Q: What chemical problem does this site on the DUF4275 family protein from Gammaproteobacteria pose?

A: Its helices and loops mix aromatic rings with histidines and charged groups, so a binder must cover greasy surfaces while satisfying their polar neighbors. Structures and outcomes here are computed, not measured, and may be mistaken.

Q: The target sequence is: MKRKPAAVSVTPGPIERFLSASEVEAHIERWMVSFGTDGTGIHIEQFLWHVFSYKRFPSTSRSEAVAQYEQHVAAEFVVISNDREAGLITKKRPIACSWQDWLVFPSNLAWTMAFTHEDEWLGPYFAKSTMFESLDAENRKAVRKASEAEQARSKGWG

The starting minibinder, our first incumbent, is: QLTPEEYEEKVYEQRYRLDANKEAMKKFWEFLREKLKELGKEYTPDEMEDLYHKYMLEFIEQGGLQ

What happens to it with Tyr12Lys, Tyr16Asp and Trp29His?

A: In the binder's first helix, Tyr12 touches target Gly41, Ile42 and Tyr54, and Tyr16 touches target His43 and Phe47; second-helix Trp29 meets target Trp121. This candidate underperforms in silico. Lys12 and Asp16 form hydrogen bonds, but the lysine sits near target Arg56, where repulsion may offset them.

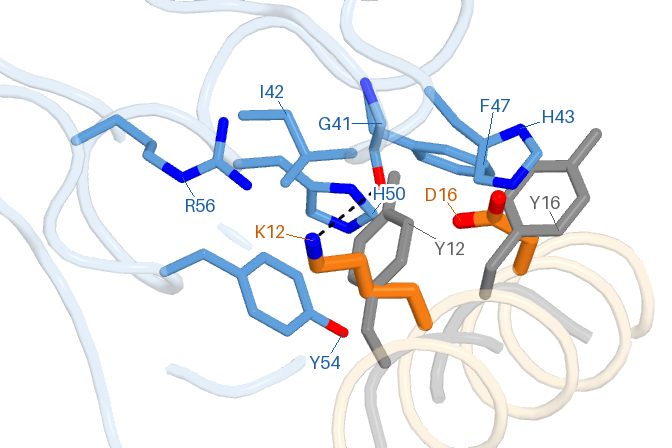
Tyr12Lys and Tyr16Asp near target Gly41, His43, Tyr54 and Arg56, with old side chains gray, new ones orange and target residues blue. Only one of the repeated predictions is pictured each time, with dashes for its possible hydrogen bonds; only those that persist from model to model count as bonds in the text.

Q: What about Arg15Tyr with Tyr16Asp?

A: First-helix Arg15 lies against target Tyr54 and forms a salt bridge with target Glu118, while Tyr16 covers target His43 and Phe47. The candidate is predicted to bind far worse. It has no reliable placement, possibly because tyrosine cannot replace the charge pairing.

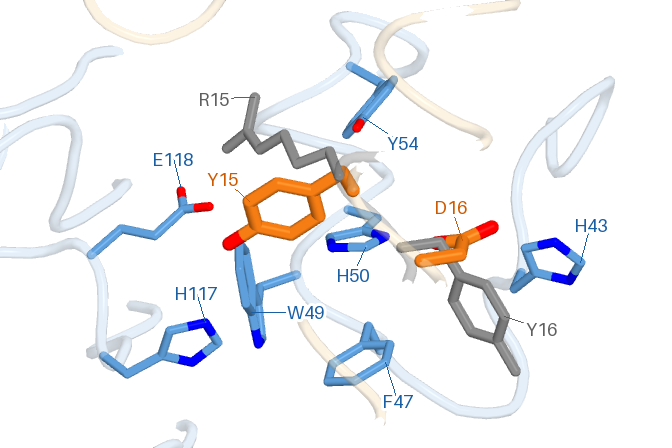
Arg15Tyr and Tyr16Asp, overlaid on the incumbent's pose, near target His43, Phe47, Tyr54 and Glu118.

Q: And Tyr16Glu with Met25Gln?

A: Tyr16 contacts target His43 and Phe47, and second-helix Met25 contacts target His117. The result is expected to be a stronger binder and becomes the incumbent. Glu16 hydrogen-bonds to the backbone of target His43, while Gln25 only grazes His117. Glutamate may combine useful reach with a polar tip, though neither substitution is isolated.

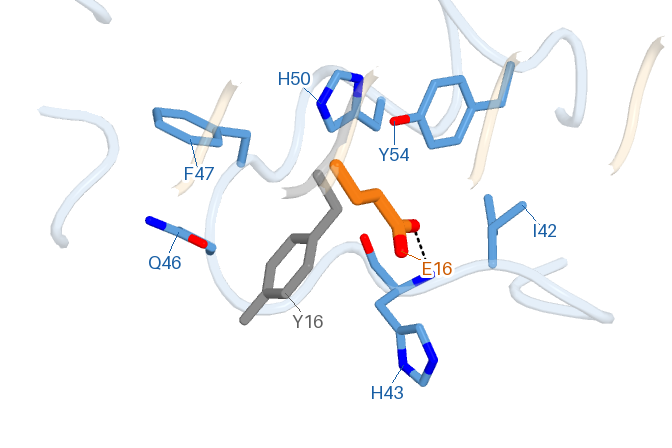
Tyr16Glu beside target His43, Phe47 and Tyr54.

Q: How do Arg15Tyr, Asp19Tyr and Met48Leu fare?

A: Arg15 pairs with target Glu118, first-helix Asp19 hydrogen-bonds to target His50 and His117, and third-helix Met48 touches target Arg62 and Trp121. By the model, this candidate is much less likely to bind. Its position is unresolved; replacing charged partners with bulky rings is a plausible cause.

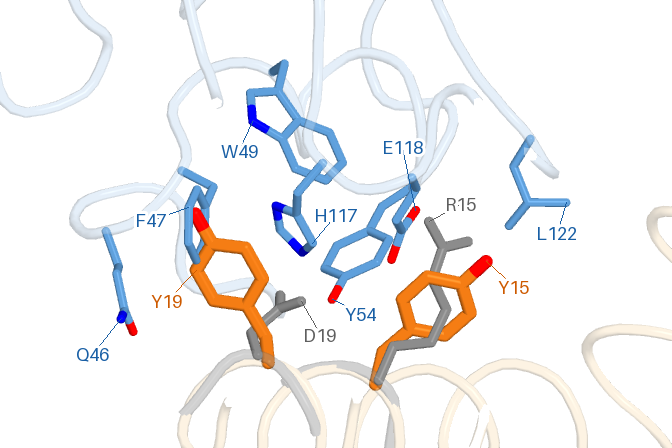
Asp19Tyr and Arg15Tyr, overlaid on the incumbent's pose, near target Phe47, Tyr54, His117 and Glu118.

Q: Suppose Asp19Tyr comes with Trp29Arg?

A: Asp19 bonds to target His50 and His117, and Trp29 rests against target His117 and Trp121. A far weaker binder is expected, again without a dependable pose. Tyrosine may be too large between the histidines, but the arginine could also be responsible.

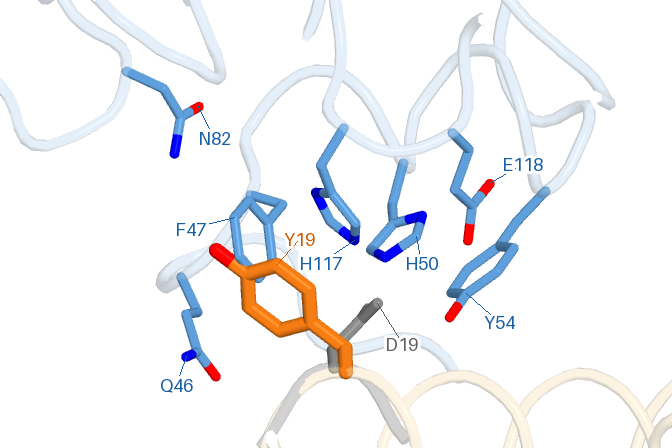
Asp19Tyr, overlaid on the incumbent's pose, near target Phe47, His50 and His117.

Q: What do Arg17Glu and Gln25Met do?

A: First-helix Arg17 has no lasting target contact, and Gln25 brushes target His117. The candidate underperforms badly in silico and finds no convincing placement. The contacts do not explain this, especially as the starting design has Met25.

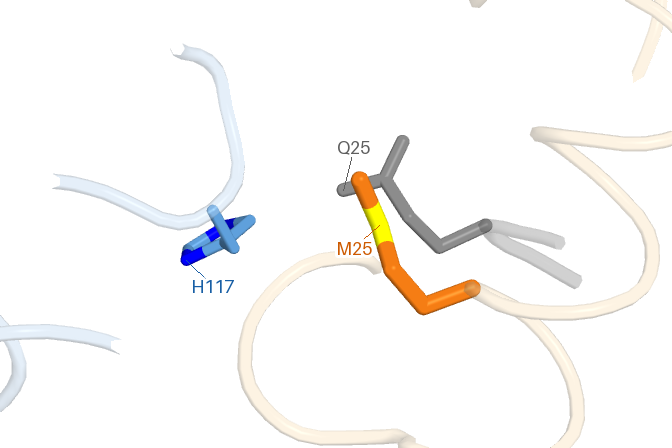
Gln25Met beside target His117.

Q: And Glu8Leu with Arg33Tyr?

A: First-helix Glu8 grazes target Arg56; second-helix Arg33 pairs with target Glu120 and touches target Trp121. Predicted binding is about unchanged, so the incumbent stays. Leu8 makes no steady contact, while Tyr33 still meets Trp121, perhaps compensating for the lost salt bridge.

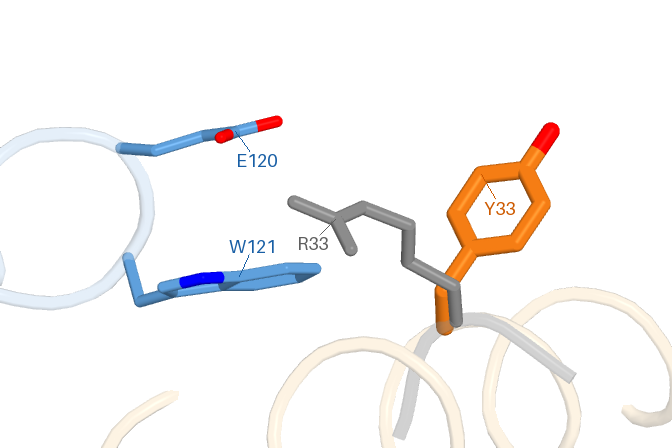
Arg33Tyr near target Glu120 and Trp121.

Q: How about Tyr12Leu with Trp29His?

A: Tyr12 touches target Tyr54 and hydrogen-bonds to its backbone, while Trp29 meets target His117 and Trp121. This candidate outperforms the incumbent in silico and replaces it. Leu12 nestles against target Ile42 and Tyr54, and His29 keeps the tryptophan's partners. Leucine may fit that hydrophobic patch better; His29 also appears in an earlier losing candidate, so its contribution is unclear.

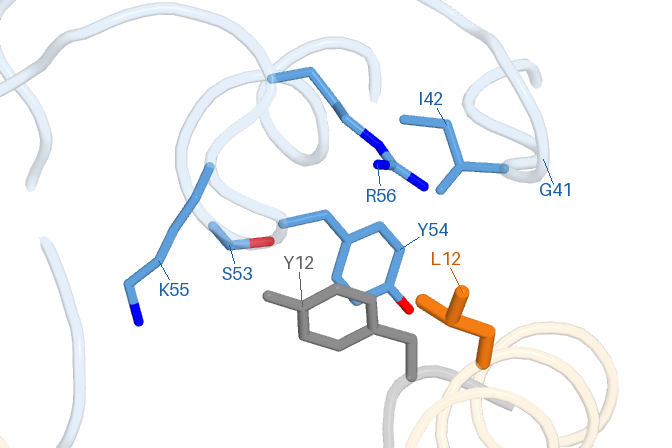
Tyr12Leu near target Ile42 and Tyr54.

Q: What follows from Pro45Asp and Tyr52Leu?

A: In the third helix, Pro45 touches target Arg62, while Tyr52 hydrogen-bonds to target Glu118 and lies against target Trp121 and Leu122. The model makes binding much less likely. Asp45 gains bonds to target Ser61 and Arg62, but Leu52 retains only Leu122. Losing the ring and its hydroxyl probably outweighs the gain.

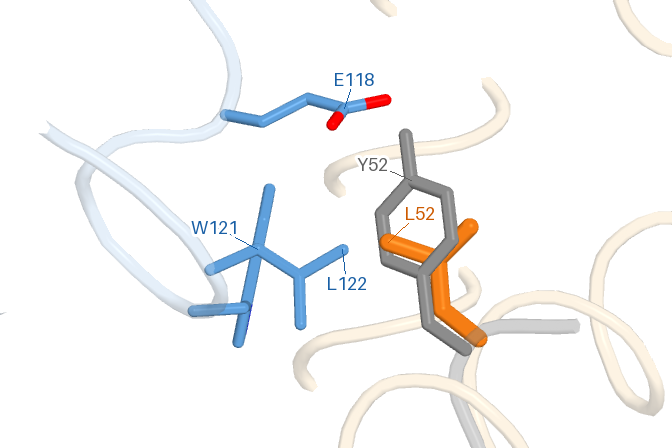
Tyr52Leu near target Glu118, Trp121 and Leu122.

Q: And Glu16Tyr with Arg33Gln?

A: Glu16 touches target His43; Arg33 contacts target Glu120 and Trp121. This one is predicted to bind worse. Tyr16 spreads across target His43, Gln46 and Phe47, Gln33 trades the salt bridge for a hydrogen bond, and binder Leu12 loses target Ile42. The larger ring may shift the first helix unfavorably.

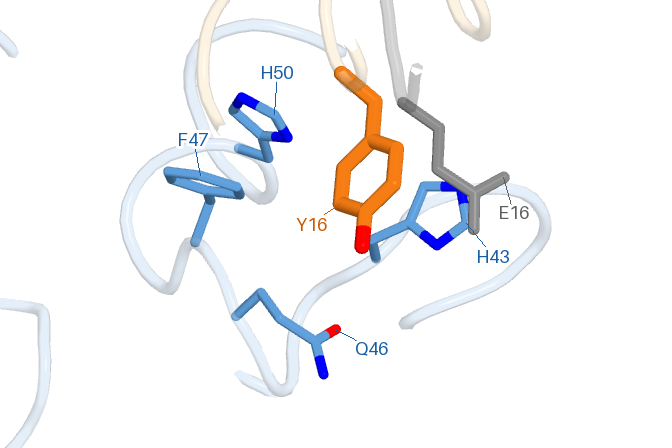
Glu16Tyr near target His43, Gln46 and Phe47.

Q: What about Leu12Phe with Leu32Glu?

A: Leu12 sits against target Ile42 and Tyr54, and second-helix Leu32 against target Trp121. The candidate is expected to be a much weaker binder. Both replacements keep those neighbors, but binder His29 loses Trp121 and binder Arg33 loses its salt bridge. A carboxylate beside the tryptophan's greasy ring may be costly.

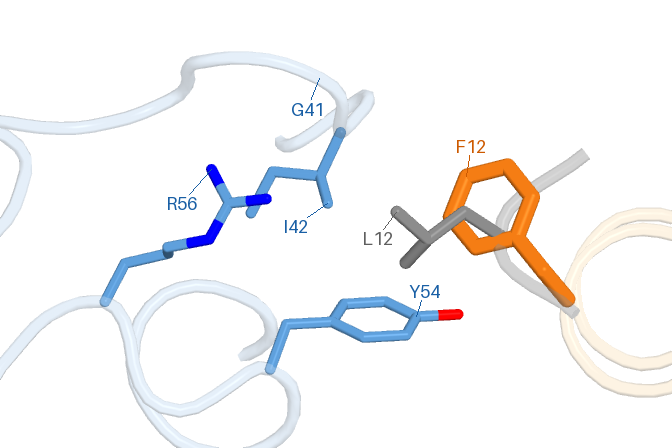
Leu12Phe near target Ile42 and Tyr54.

Q: How do Glu49Asn and Tyr52Lys compare?

A: Third-helix Glu49 forms a salt bridge with target Lys55, and Tyr52 spans target Glu118, Trp121 and Leu122. Binding is predicted to be far worse, with no trustworthy pose. Removing both a charge pair and an aromatic contact may leave that helix unanchored.

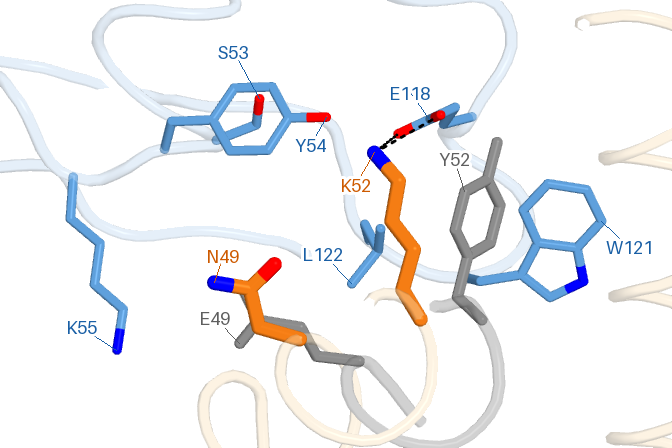
Tyr52Lys and Glu49Asn near target Lys55, Glu118, Trp121 and Leu122.

Q: And Gln25His with His29Trp?

A: Both old residues touch target His117, and His29 also reaches target Trp121. In silico, the candidate underperforms heavily and cannot be placed reliably. Trp29 is tolerated in earlier incumbents, so His25, or crowding between the new rings, is the likelier problem.

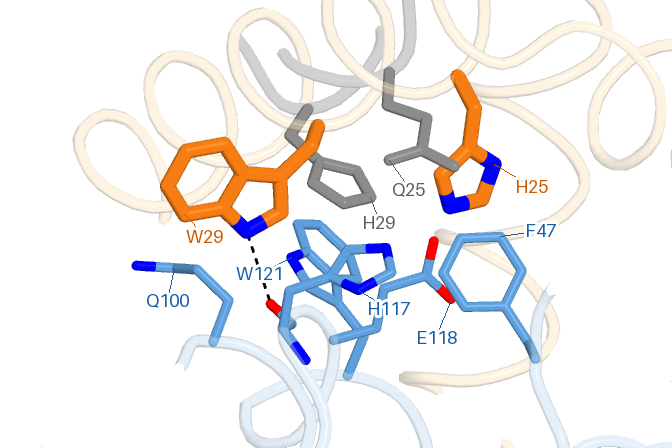
His29Trp and Gln25His near target His117 and Trp121.

Q: What comes of Val11Thr, Asp19His and Pro45Ala?

A: First-helix Val11 has no steady contact, Asp19 touches target Gln46 and Phe47 and bonds to target His50, and Pro45 meets target Arg62. The model rates this candidate more likely to bind, making it the incumbent. Thr11 hydrogen-bonds to target Tyr54. His19 bonds to target His50 and His117 while touching target Phe47 and Trp49; Ala45 only skims the surface. A compact polar ring seems suited to this aromatic cluster, though the substitutions share the credit.

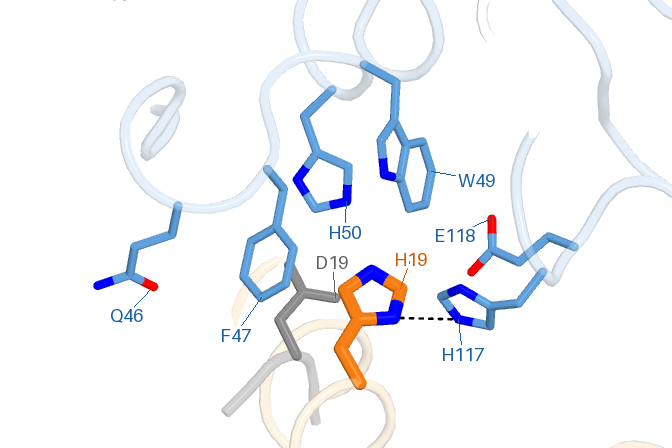
Asp19His among target Phe47, Trp49, His50 and His117.

Q: What about Glu16Asp with Arg33Leu?

A: Glu16 bonds to target His43 and touches target Phe47; Arg33 contacts target Glu120 and Trp121. A much weaker binder is expected. Asp16 bonds to target His50 instead, binder His19 loses that bond, and Leu33 has no steady partner. Both shorter side chains may lack the necessary reach.

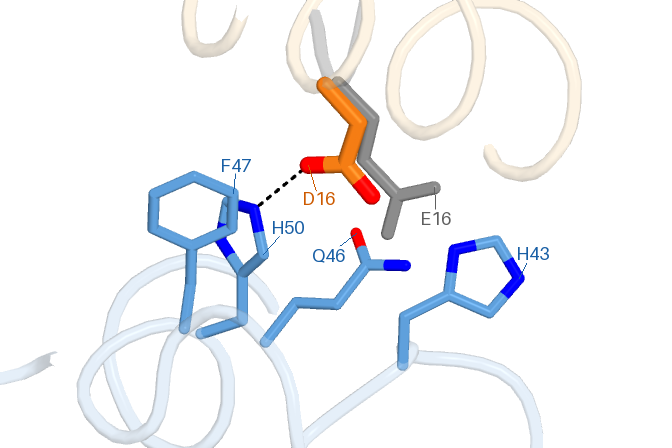
Glu16Asp near target His43, Phe47 and His50.

Q: And Asp46Gly with Tyr52Val?

A: Third-helix Asp46 brushes target Lys55, and Tyr52 engages target Glu118, Trp121 and Leu122. This candidate is far less likely to bind, by the model. Val52 keeps the hydrophobic neighbors but loses Glu118, probably a costly loss. Gly46 makes no lasting contact and may also loosen the helix.

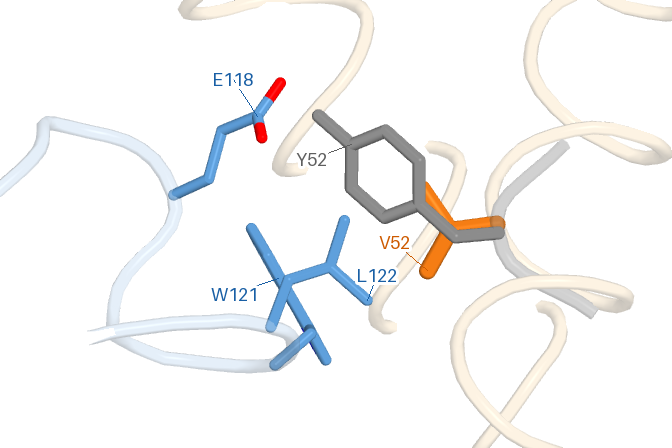
Tyr52Val near target Glu118, Trp121 and Leu122.

Q: How do Glu16Trp and His19Phe fare?

A: Glu16 hydrogen-bonds to target His43, and His19 to target His50 and His117. The pair underperforms in silico. Trp16 touches target Gln46 and Phe47, and Phe19 touches target Phe47 and His117, but those hydrogen bonds disappear. Ring contact alone appears insufficient here.

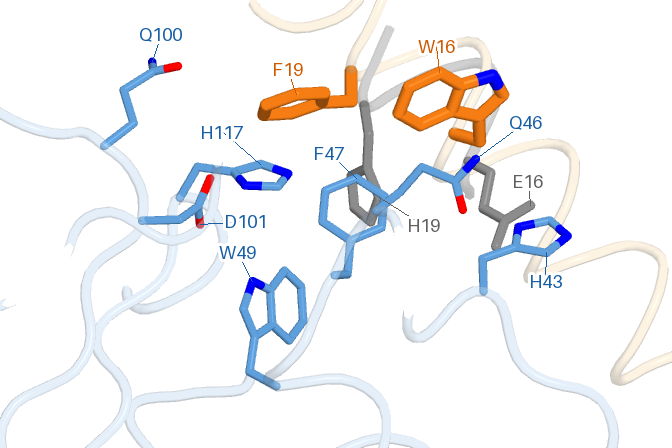
His19Phe and Glu16Trp near target His43, Gln46, Phe47 and His117.

Q: What about Thr11Ile with Leu32Val?

A: Thr11 bonds to target Tyr54, and Leu32 leans on target Trp121. The candidate is predicted to bind much worse. Ile11 has no hydroxyl and hardly reaches Tyr54, while Val32 still meets Trp121. The lost hydrogen bond, or a looser fit from the shorter valine, could explain it.

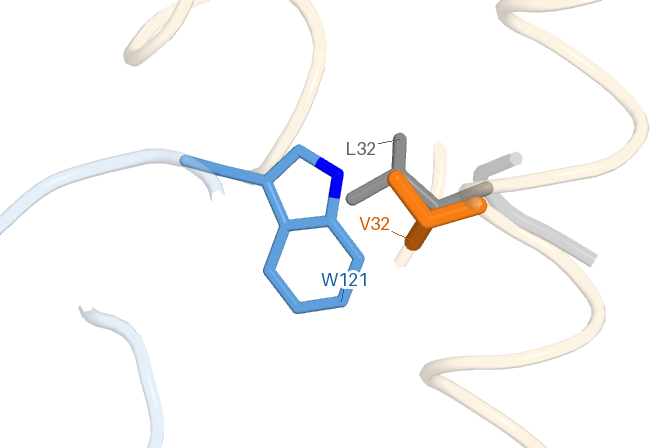
Leu32Val beside target Trp121.

Q: And Ala45Leu with Tyr52Val?

A: Ala45 skims target Ser61 and Arg62; Tyr52 contacts target Glu118, Trp121 and Leu122. The expectation is a far weaker binder. Leu45 rests against Arg62, but Val52 retains only Leu122. Every replacement of Tyr52 accompanies a large predicted decline, which implicates its ring and hydroxyl, although none is tested alone.

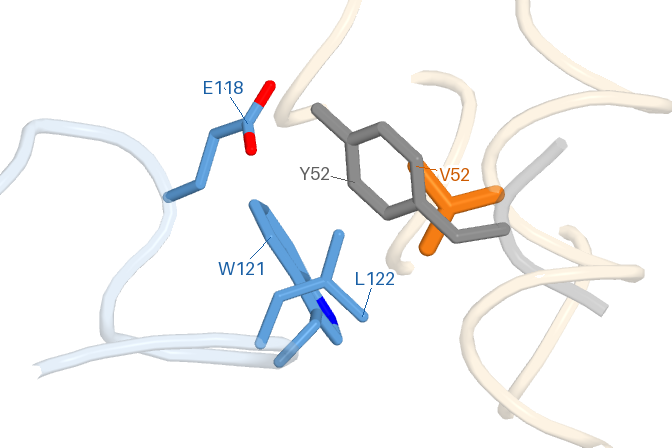
Tyr52Val beside target Glu118, Trp121 and Leu122.

Q: Which design is best overall?

A: The incumbent carrying Val11Thr, Tyr12Leu, Tyr16Glu, Asp19His, Met25Gln, Trp29His and Pro45Ala is predicted to bind far better than the start, with a confidently modelled interface.

Its sequence is: QLTPEEYEEKTLEQRERLHANKEAQKKFHEFLREKLKELGKEYTADEMEDLYHKYMLEFIEQGGLQ

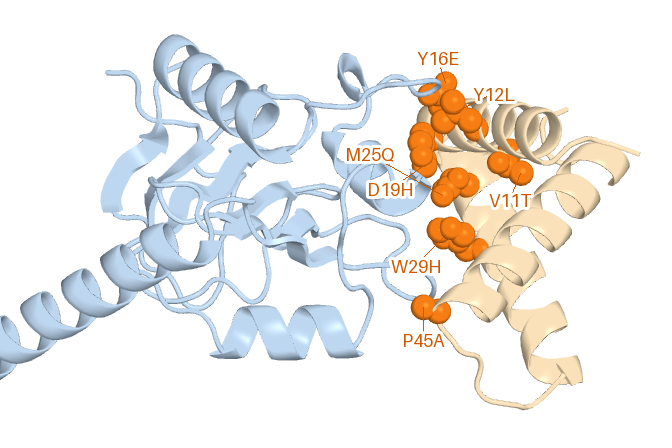
The final complex, with the target pale blue, the binder pale orange and side chains that differ from the start as orange spheres.

Q: What does this target want from a binder?

A: Along the first helix, the predictions favor Thr11's hydroxyl and hydrophobic Leu12 at target Tyr54, positive Arg15 opposite target Glu118, Glu16 reaching target His43, and a compact hydrogen-bonding residue, His19, between target His50 and His117.

In the other helices, they favor polar Gln25 and His29 beside target His117, with Leu32, Met48 and a long or aromatic residue at 33 around target Trp121. Binder Glu49 pairs with target Lys55, and binder Tyr52 offers both a ring for target Trp121 and Leu122 and a hydroxyl for Glu118.

Since the substitutions come in groups, individual preferences remain inferences. The predictions argue against replacing Tyr52 or Arg15, shortening Glu16 to aspartate, putting large rings at 16 or 19, and shrinking or charging Leu32.